# Reading an antibody interface on a BlaI/MecI/CopY family regulator

The target is a BlaI/MecI/CopY family transcriptional regulator from a Planctomycetales bacterium, possibly just one domain of it. The binder is an antibody Fv with heavy (HC) and light (LC) chains. Every structure and binding outcome here is computed, and none is measured.

Target sequence: MVHGKEYAVEDVSKTEMEIMLVLWEREPTTVREIAQAVYGRHSQSLHATIKSLLERLIRKNFVTCDRTAHVHLFTAAIAKQSFVQAQIDRLAENVFEGNVGSVLLSMVEQIRLSKKDRATIEDILEKIK

Starting design: VH: EVQLQQSGPELVKPGASVKMSCKASGYTFTHYLMHWVKQKPGQGLEWIGYIYAGEGVTKYNEKFKGKATLTSDKSSSTAYMELSSLASEDSAVYYCARRKRLQGFAYWGQGTLVTVSA VL: NIMMTQSPSSLAVSAGEKVTMSCKSSQSLSQNPNINKFLAWYQQKPGQSPKLLIYWVSTRASGVPDRFTGSGSGTDFTLTISSVQAEDLAVYYCHQYGLSYTFGGGTKLEIK

Computed backbone of the complex, before any changes:
């Protein structure tokens, strides 16, 4: 099947998503930086938790790690747009029988859109006519 | 706009050291690696190493350990490379470069020419 | 460390001809998640800094014309120029940019 499948289509936890957001704002990051960004602090228990989550993301091919430096450096291995597409596809398959249009409709109907979001959506719809 | 401005050319004698700079602008300096690349005249590109200014982390190509030293100054957003014990094989253009998210090196400095001459 | 080998070392073609050049890695890039698809191509015109052409094996960088196409997988990668133009006179480098950051030796393209 064709979804740009250089990476696994897998579910991610809320905290894994927060880690990916940090990685997309930097290149690279450390566990200390992620702890500070996600939890506002750093501790040995947070270090272990974040490292475990990063290993899960590495197994999913969403993150790479350079272990040859004395501090491990983590980098996103998937573009934000590709990651979002994969999550939309997974939601469509699991909830909407593969219908991406139904995912989009559900999002529009069930979330509160800002004026900027609505303008963006209207512009996109005009362009695809 | 991301810009990498390198220091000017250096003419140096064998056995001396030289320190060159790469001043970054248009992005948060401490959030990205700065890479260094060597190119001898008429020859290919050779990766030297990187520095991560945010945490002070360096990594070197094994070939350049002991030859190149990478440092940075966060307050001036400037990366430095020092080459020691210069010899004729160190005559080259040296580039700084930055990777753009999941892409290769999208941003390059203009290069610093080092000429080692007896 | 991953070695990158390019071939040919040089070639000359007429404007409008199709050009294909090869880059081979010493290890499969697809079997290591830390380097998977981290393969780029650069163009370096005389007297200039390198310019990113292709990243992620086959994605064109911004502003790169459609005539440049990257392809390949595993250990074998190809840059193709579908119709060579005079301004394509350059040396072309492949680059593994995940862990070891190794460049290929380059392929020099000349226009007859």
């Amino acid at each position: 099947m064709v979804h740009g499948k250089e990476y696994a289509v897998e579910d991610v936890s809320k905290t894994e998503m927060e880690i990916m957001l940090v990685l997309w704002e930097r290149e690279p990051t450390t566990v200390r930086e992620i702890a500070q960004a996600v939890y506002g602090r750093h501790s040995q228990s947070l270090h272990a938790t974040i490292k475990s989550l990063l290993e899960r993301l590495i197994r999913k091919n969403f993150v790479t790690c350079d272990r040859t430096a004395h501090v491990h450096l983590f980098t996103a291995a998937i573009a934000k747009q590709s990651f979002v597409q994969a999550q939309i596809d997974r939601l469509a398959e699991n909830v909407f029988e593969g219908n991406v249009g139904s995912v989009l409709l559900s999002m529009v109907e069930q979330i509160r859109l800002s004026k900027k979001d609505r303008a963006t959506i209207e512009d996109i719809l005009e362009k695809i006519k | 706009e991301v810009q990498l401005q390198q220091s000017g050319p250096e003419l140096v004698k064998p056995g001396a050291s030289v320190k060159m700079s790469c001043k970054a602008s248009g992005y948060t300096f401490t959030h990205y690696l700065m890479h260094w690349v060597k190119q001898k005249p008429g020859q290919g590109l050779e990766w030297i190493g990187y520095i991560y200014a945010g945490e002070g982390v360096t990594k070197y190509n094994e070939k350049f350990k002991g030859k190149a030293t990478l440092t940075s100054d966060k307050s001036s957003s400037t990366a430095y490379m020092e080459l020691s014990s210069l010899a004729s094989e160190d005559s080259a253009v040296y580039y700084c470069a930055r990777r753009k998210r999941l892409q290769g090196f999208a941003y390059w400095g203009q290069g610093t020419l080092v000429t080692v001459s007896a | 460390n991953i070695m990158m080998t390019q071939s040919p070392s040089s070639l000359a073609v007429s404007a409008g001809e199709k050009v294909t050049m090869s880059c081979k890695s010493s290890q499969s890039l697809s079997q290591n998640p830390n380097i998977n698809k981290f393969l780029a191509w650069y163009q370096q015109k005389p007297g200039q800094s390198p310019k990113l052409l292709i990243y992620w094996v086959s994605t064109r960088a911004s502003g790169v014309p459609d005539r440049f196409t990257g392809s390949g997988s595993g250990t074998d990668f190809t840059l193709t120029i579908s119709s060579v133009q005079a301004e394509d006179l350059a040396v072309y480098y492949c680059h593994q940019y995940g862990l070891s950051y190794t460049f290929g030796g380059g392929t020099k393209l000349e226009i007859k």

Numbering runs sequentially along each chain. Binder residues carry HC or LC, and residues without a prefix belong to the target.

The starting design sits against a target loop containing Arg26, Glu27 and Pro28. HC His31 and HC Leu33 form backbone hydrogen bonds with Glu27, and HC Arg99 makes a salt bridge to it. CDR-H2 covers Thr30, Arg32 and Glu33 and reaches the strand residues Asp66 and Leu73. HC Leu102 rests against Ala77, Ile78 and Ala79, while the light chain touches the strand from Thr64 to Asp66.

## HC p.His31Lys

What happens when lysine replaces this CDR-H1 histidine?

Result: The candidate ranks higher than the starting design. Like histidine, lysine lies against Arg26 and keeps the backbone hydrogen bond with Glu27. Nearby, HC Tyr52 gains a hydrogen bond to Arg26. A positive charge may suit the neighborhood of Glu25 and Glu27, although the lysine forms no salt bridge. The replacement is carried forward.

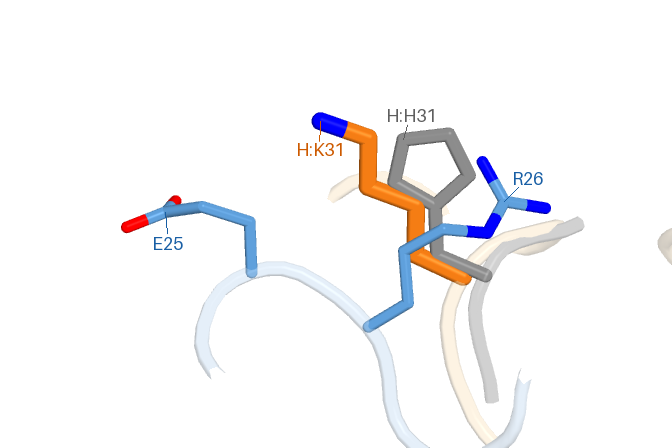
HC p.His31Lys is shown near Glu25 and Arg26, with the old side chain in gray, the new one in orange and target residues in blue. These views use one predicted model apiece and draw its polar contacts as dashes; a bond that most other predictions lack is treated as absent in the text.

## LC p.Asn34Trp and LC p.Thr59Trp

How does the design respond to tryptophans in CDR-L1 and CDR-L2?

Result: Predicted binding is weaker than for the best design so far. In that design, LC Asn34 hydrogen-bonds to the Asn61 backbone and touches Ala77. Tryptophan gives up the bond and spreads over Tyr7, Asn61, Ala77, Ile78 and Ser82. LC Trp59 reaches Ala79 and Gln81, where threonine has no lasting contact, while HC Leu102 loses Ile78. The added bulk may disturb existing packing, but neither replacement can be blamed individually.

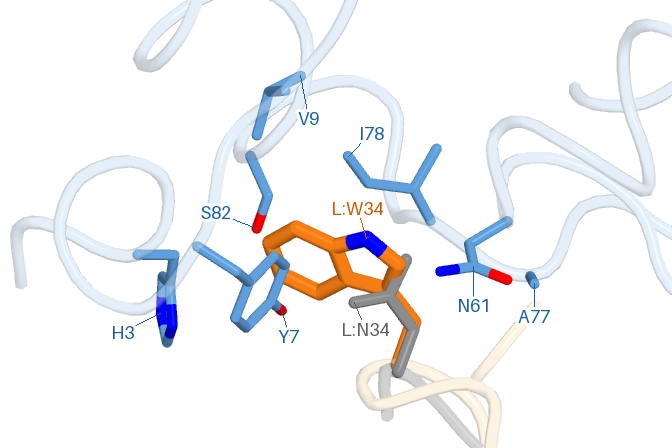
LC p.Asn34Trp is shown with target residues including Tyr7, Asn61, Ala77, Ile78 and Ser82.

## HC p.Lys31Ser

What does a small polar residue do at this CDR-H1 position?

Result: The candidate ranks far lower than the best design so far. Lysine lies along Arg26 while its backbone bonds with Glu27, but the serine version has no reliably modelled binding arrangement. Serine has the same backbone groups, which suggests that it lacks the side-chain surface needed against Arg26.

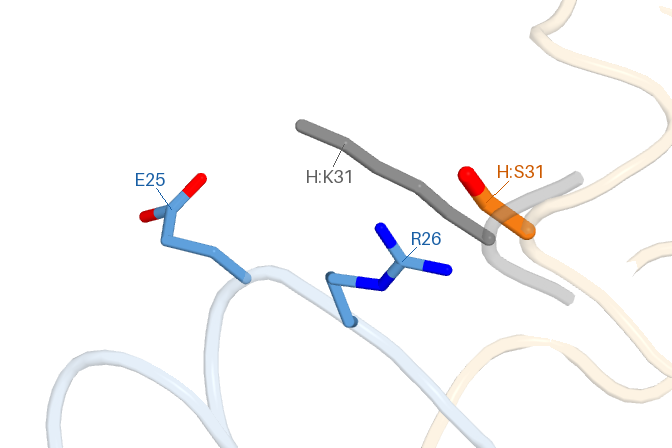
HC p.Lys31Ser is shown beside Glu25 and Arg26.

## HC p.Glu55Asp

What follows from shortening this acidic side chain in CDR-H2?

Result: Predicted binding is much weaker. HC Glu55 forms a salt bridge with Arg32 and a hydrogen bond to Thr30, despite lying close to the like-charged Glu33. With aspartate, the complex cannot be placed with confidence. The charge is unchanged, so the likely difficulty is reach: one carbon less may leave the carboxylate short of its partners.

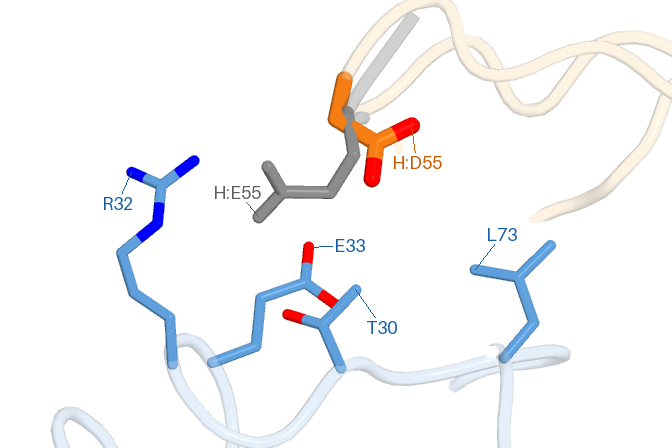
HC p.Glu55Asp is overlaid on the earlier design's pose, with Thr30, Arg32, Glu33 and Leu73.

## HC p.Glu55Lys

And if the charge at that position is reversed?

Result: This candidate underperforms the best design so far in silico. Lysine touches Glu33 but loses glutamate's links to Thr30 and Arg32. The backbone bonds from HC Lys31 and HC Leu33 to Glu27 also disappear. Lysine's setback is smaller than aspartate's, so charge alone cannot explain this position. Length and negative charge together appear to suit it best.

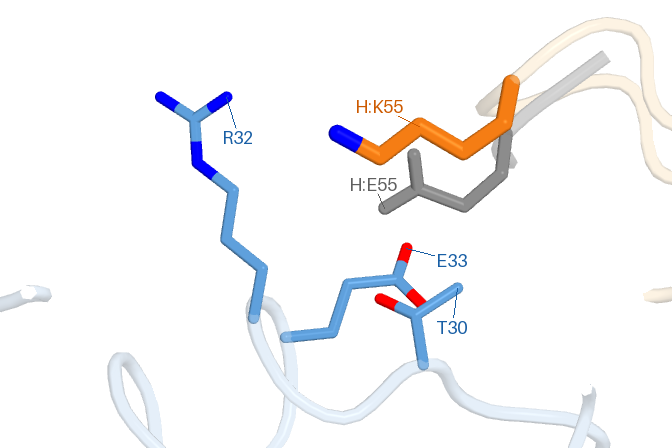
HC p.Glu55Lys is shown with Thr30, Arg32 and Glu33.

## HC p.Thr30Val and HC p.Val57Ile

How do these two replacements toward greater hydrophobicity fare?

Result: Together they rank far lower. In the best design so far, the HC Thr30 backbone hydrogen-bonds to Arg26, and HC Val57 sits against Val71 and Leu73. The candidate yields no dependable pose to compare. Losing a hydroxyl in CDR-H1 or adding a carbon in CDR-H2 could be responsible, and the pairing leaves that open.

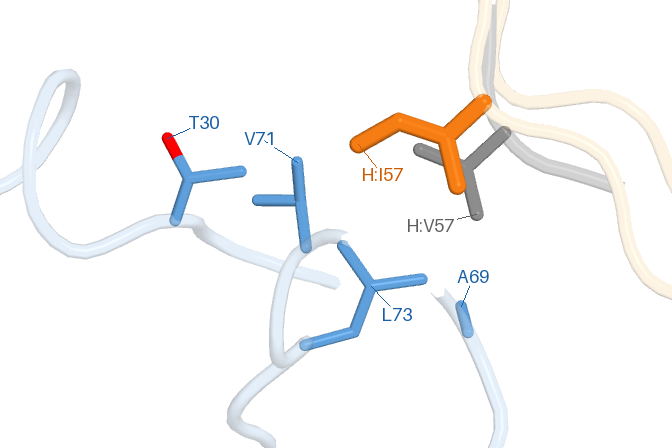
HC p.Val57Ile is shown among the target's Thr30, Ala69, Val71 and Leu73.

## HC p.Lys59Glu

What is the effect of an acid at this end of CDR-H2?

Result: Predicted binding becomes far weaker. HC Lys59 forms a salt bridge with Asp66, whereas the glutamate version has no trustworthy modelled placement. The replacement probably turns an attraction into a repulsion between carboxylates.

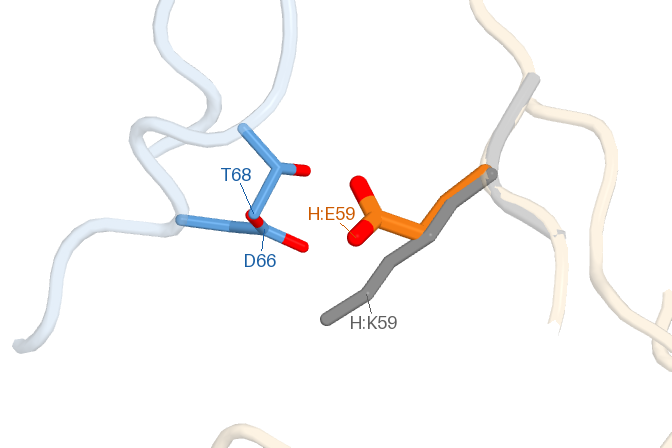
HC p.Lys59Glu is superimposed on the earlier design's pose, beside Asp66 and Thr68.

## HC p.Tyr50His

How does histidine compare with this CDR-H2 tyrosine?

Result: It underperforms by a wide margin in silico. Tyrosine hydrogen-bonds to Asp66 and rests its ring on Leu73. With histidine, the predicted arrangement is too uncertain to assign contacts. Its smaller, more polar ring may be a poor partner for the leucine.

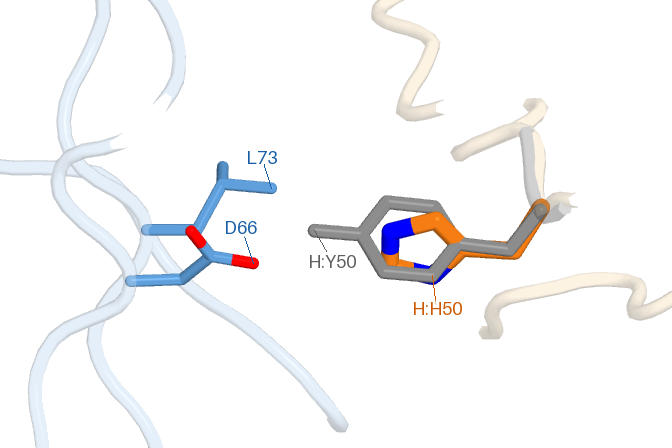
HC p.Tyr50His is laid over the earlier design's pose, with Asp66 and Leu73.

## HC p.Tyr50Phe

What if the same tyrosine loses only its hydroxyl?

Result: Predicted binding is stronger than for the best design so far. Phenylalanine retains the Leu73 contact and drops the hydrogen bond to Asp66. Taken with the histidine result, this suggests that a hydrophobic ring matters more here than a polar bond, which may not repay the cost of shedding water. HC Phe50 is kept alongside HC Lys31.

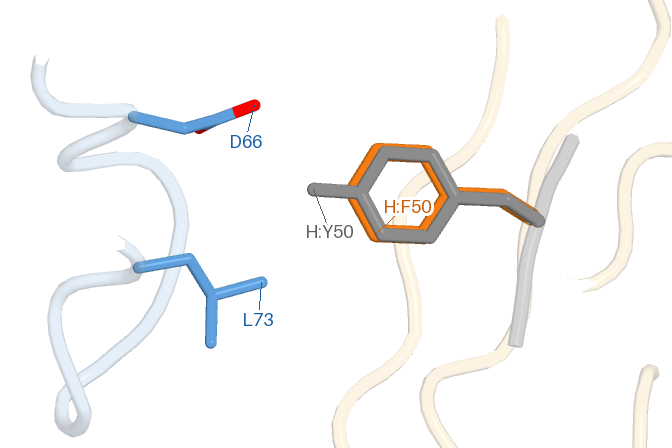
HC p.Tyr50Phe is shown next to Asp66 and Leu73.

## HC p.Lys31Tyr and HC p.Gly54Ser

What comes of pairing a ring in CDR-H1 with a hydroxyl in CDR-H2?

Result: The pair outperforms the best design so far in silico. HC Tyr31 preserves lysine's contact with Arg26 and its backbone bond with Glu27. HC Ser54 hydrogen-bonds to Glu33, where glycine has no persistent contact. Meanwhile, HC Tyr52 loses its bond to Arg26, and HC Glu55 no longer presses against Glu33.

A ring can lie well against arginine, and a hydroxyl suits a carboxylate, so either replacement could contribute. Both are carried forward.

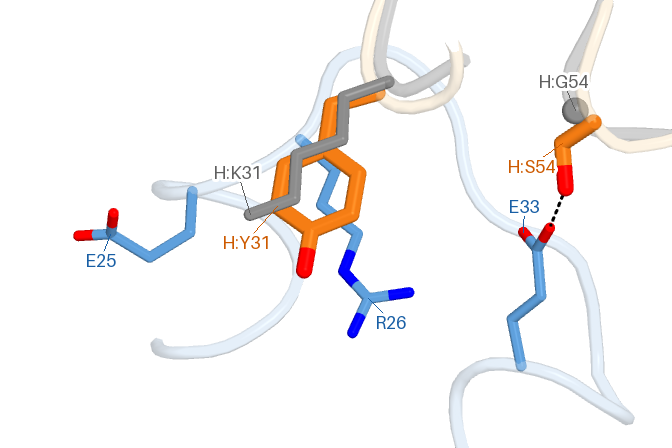
HC p.Lys31Tyr and HC p.Gly54Ser are shown with Glu25, Arg26 and Glu33.

## HC p.Tyr31Lys and LC p.Asn32Ser

What happens when lysine returns to CDR-H1 and serine enters CDR-L1?

Result: The candidate ranks lower. HC Lys31 makes the same contacts as tyrosine, and HC Thr30, HC Tyr52 and HC Ser54 gain hydrogen bonds to Arg26. LC Asn32 lies against Asn61 and bonds to its backbone, while serine has only a hydrogen bond to that residue. LC Ile35 also loses Ala77, and LC Trp56 loses Ala79.

The lost light-chain packing may outweigh the new bonds, although the effects of the two replacements cannot be separated.

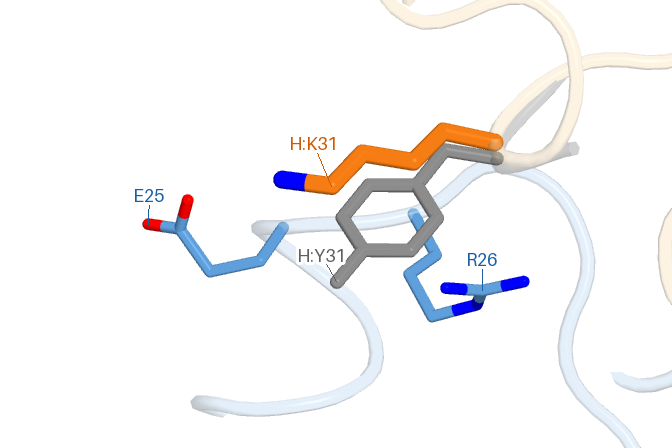
HC p.Tyr31Lys is shown near Glu25 and Arg26.

## HC p.Val57Phe

How does an aromatic ring fare in place of this CDR-H2 valine?

Result: Predicted binding is much weaker. In the best design so far, valine touches Leu73. Phenylalanine touches Val71 as well, but HC Glu55 loses its packing against the target's Thr30. The contacts do not fully explain so large a drop. Crowding is plausible and would also fit the earlier candidate containing isoleucine here.

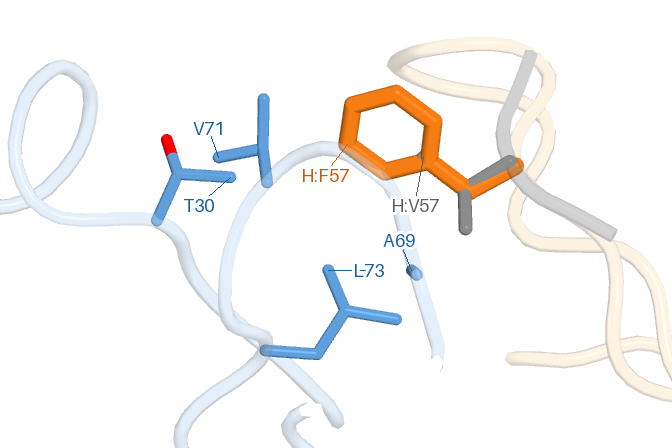
HC p.Val57Phe is shown among the target's Thr30, Ala69, Val71 and Leu73.

## LC p.Leu99Ile

What does moving the branch point of this CDR-L3 side chain do?

Result: The candidate underperforms in silico. Leucine only grazes Thr64 and Cys65, while isoleucine lies against Asp66. Elsewhere, HC Glu55 gains contact with Glu33, HC Lys59 with Thr68, and HC Leu102 with Ala77. However, HC Val57 loses Leu73, and LC Asn32 loses its hold on Asn61. The new shape may shift the whole interface unfavorably.

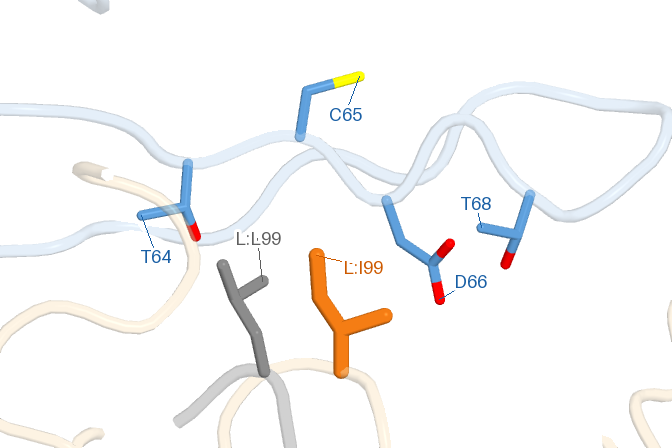
LC p.Leu99Ile is shown with Thr64, Cys65, Asp66 and Thr68.

## HC p.Tyr31Glu

How does a negative charge fare opposite Arg26?

Result: The candidate ranks far lower than the best design so far. Tyrosine lies against Arg26 and bonds through its backbone to Glu27, while glutamate leaves no convincing modelled pose. An acid could in principle pair with arginine, but the flanking Glu25 and Glu27 may repel it.

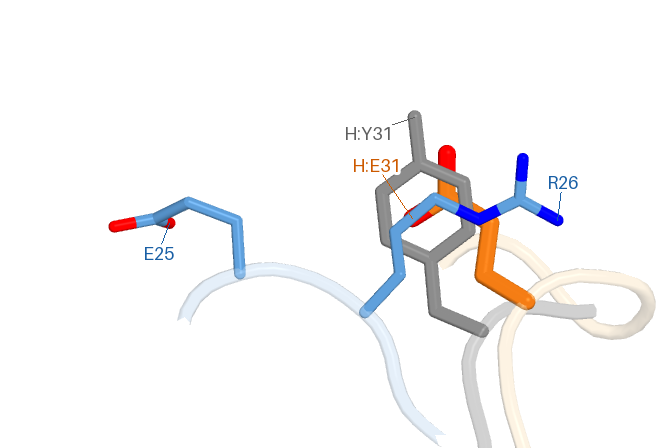
HC p.Tyr31Glu is shown beside Glu25 and Arg26.

## The final design

The best design overall carries HC p.His31Tyr, HC p.Tyr50Phe and HC p.Gly54Ser, with the light chain unchanged. It ranks far higher than the starting design, and its interface is predicted with moderate confidence.

Final design: VH: EVQLQQSGPELVKPGASVKMSCKASGYTFTYYLMHWVKQKPGQGLEWIGFIYASEGVTKYNEKFKGKATLTSDKSSSTAYMELSSLASEDSAVYYCARRKRLQGFAYWGQGTLVTVSA VL: NIMMTQSPSSLAVSAGEKVTMSCKSSQSLSQNPNINKFLAWYQQKPGQSPKLLIYWVSTRASGVPDRFTGSGSGTDFTLTISSVQAEDLAVYYCHQYGLSYTFGGGTKLEIK

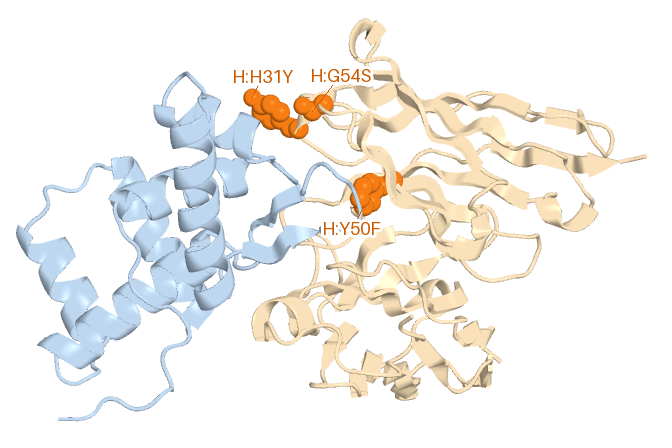
The whole final complex is shown with the target in pale blue, the binder in pale orange and side chains that differ from the start as orange spheres.

## What this target wants from a binder

The modelled interface centers on Glu27, held by the backbones of HC Tyr31, HC Leu33 and HC Leu102 and by a salt bridge from HC Arg99. HC Tyr52 covers Pro28, Glu33 and Leu73, and HC Arg101 pairs with Glu25. Beside Arg26, the predictions favor a sizeable, nonacidic residue at HC position 31. Lysine ranks above histidine, and tyrosine does best in combination with HC Ser54, which bonds to Glu33.

Against Leu73, the predictions favor a hydrophobic ring, HC Phe50, and a compact neighbor, HC Val57. They also favor the full-length acid HC Glu55 facing Arg32 and the positive HC Lys59 facing Asp66. At the light-chain edge, the best design keeps LC Asn32 and LC Asn34 bonded to the Asn61 backbone, with hydrophobic side chains over Ala77 and Ala79.

The predictions argue against serine or glutamate at HC position 31, histidine at HC position 50, isoleucine at LC position 99, and shortening HC Glu55 or reversing either CDR-H2 charge. They also discourage phenylalanine at HC position 57 and the paired light-chain tryptophans, which touch more of the target yet rank lower.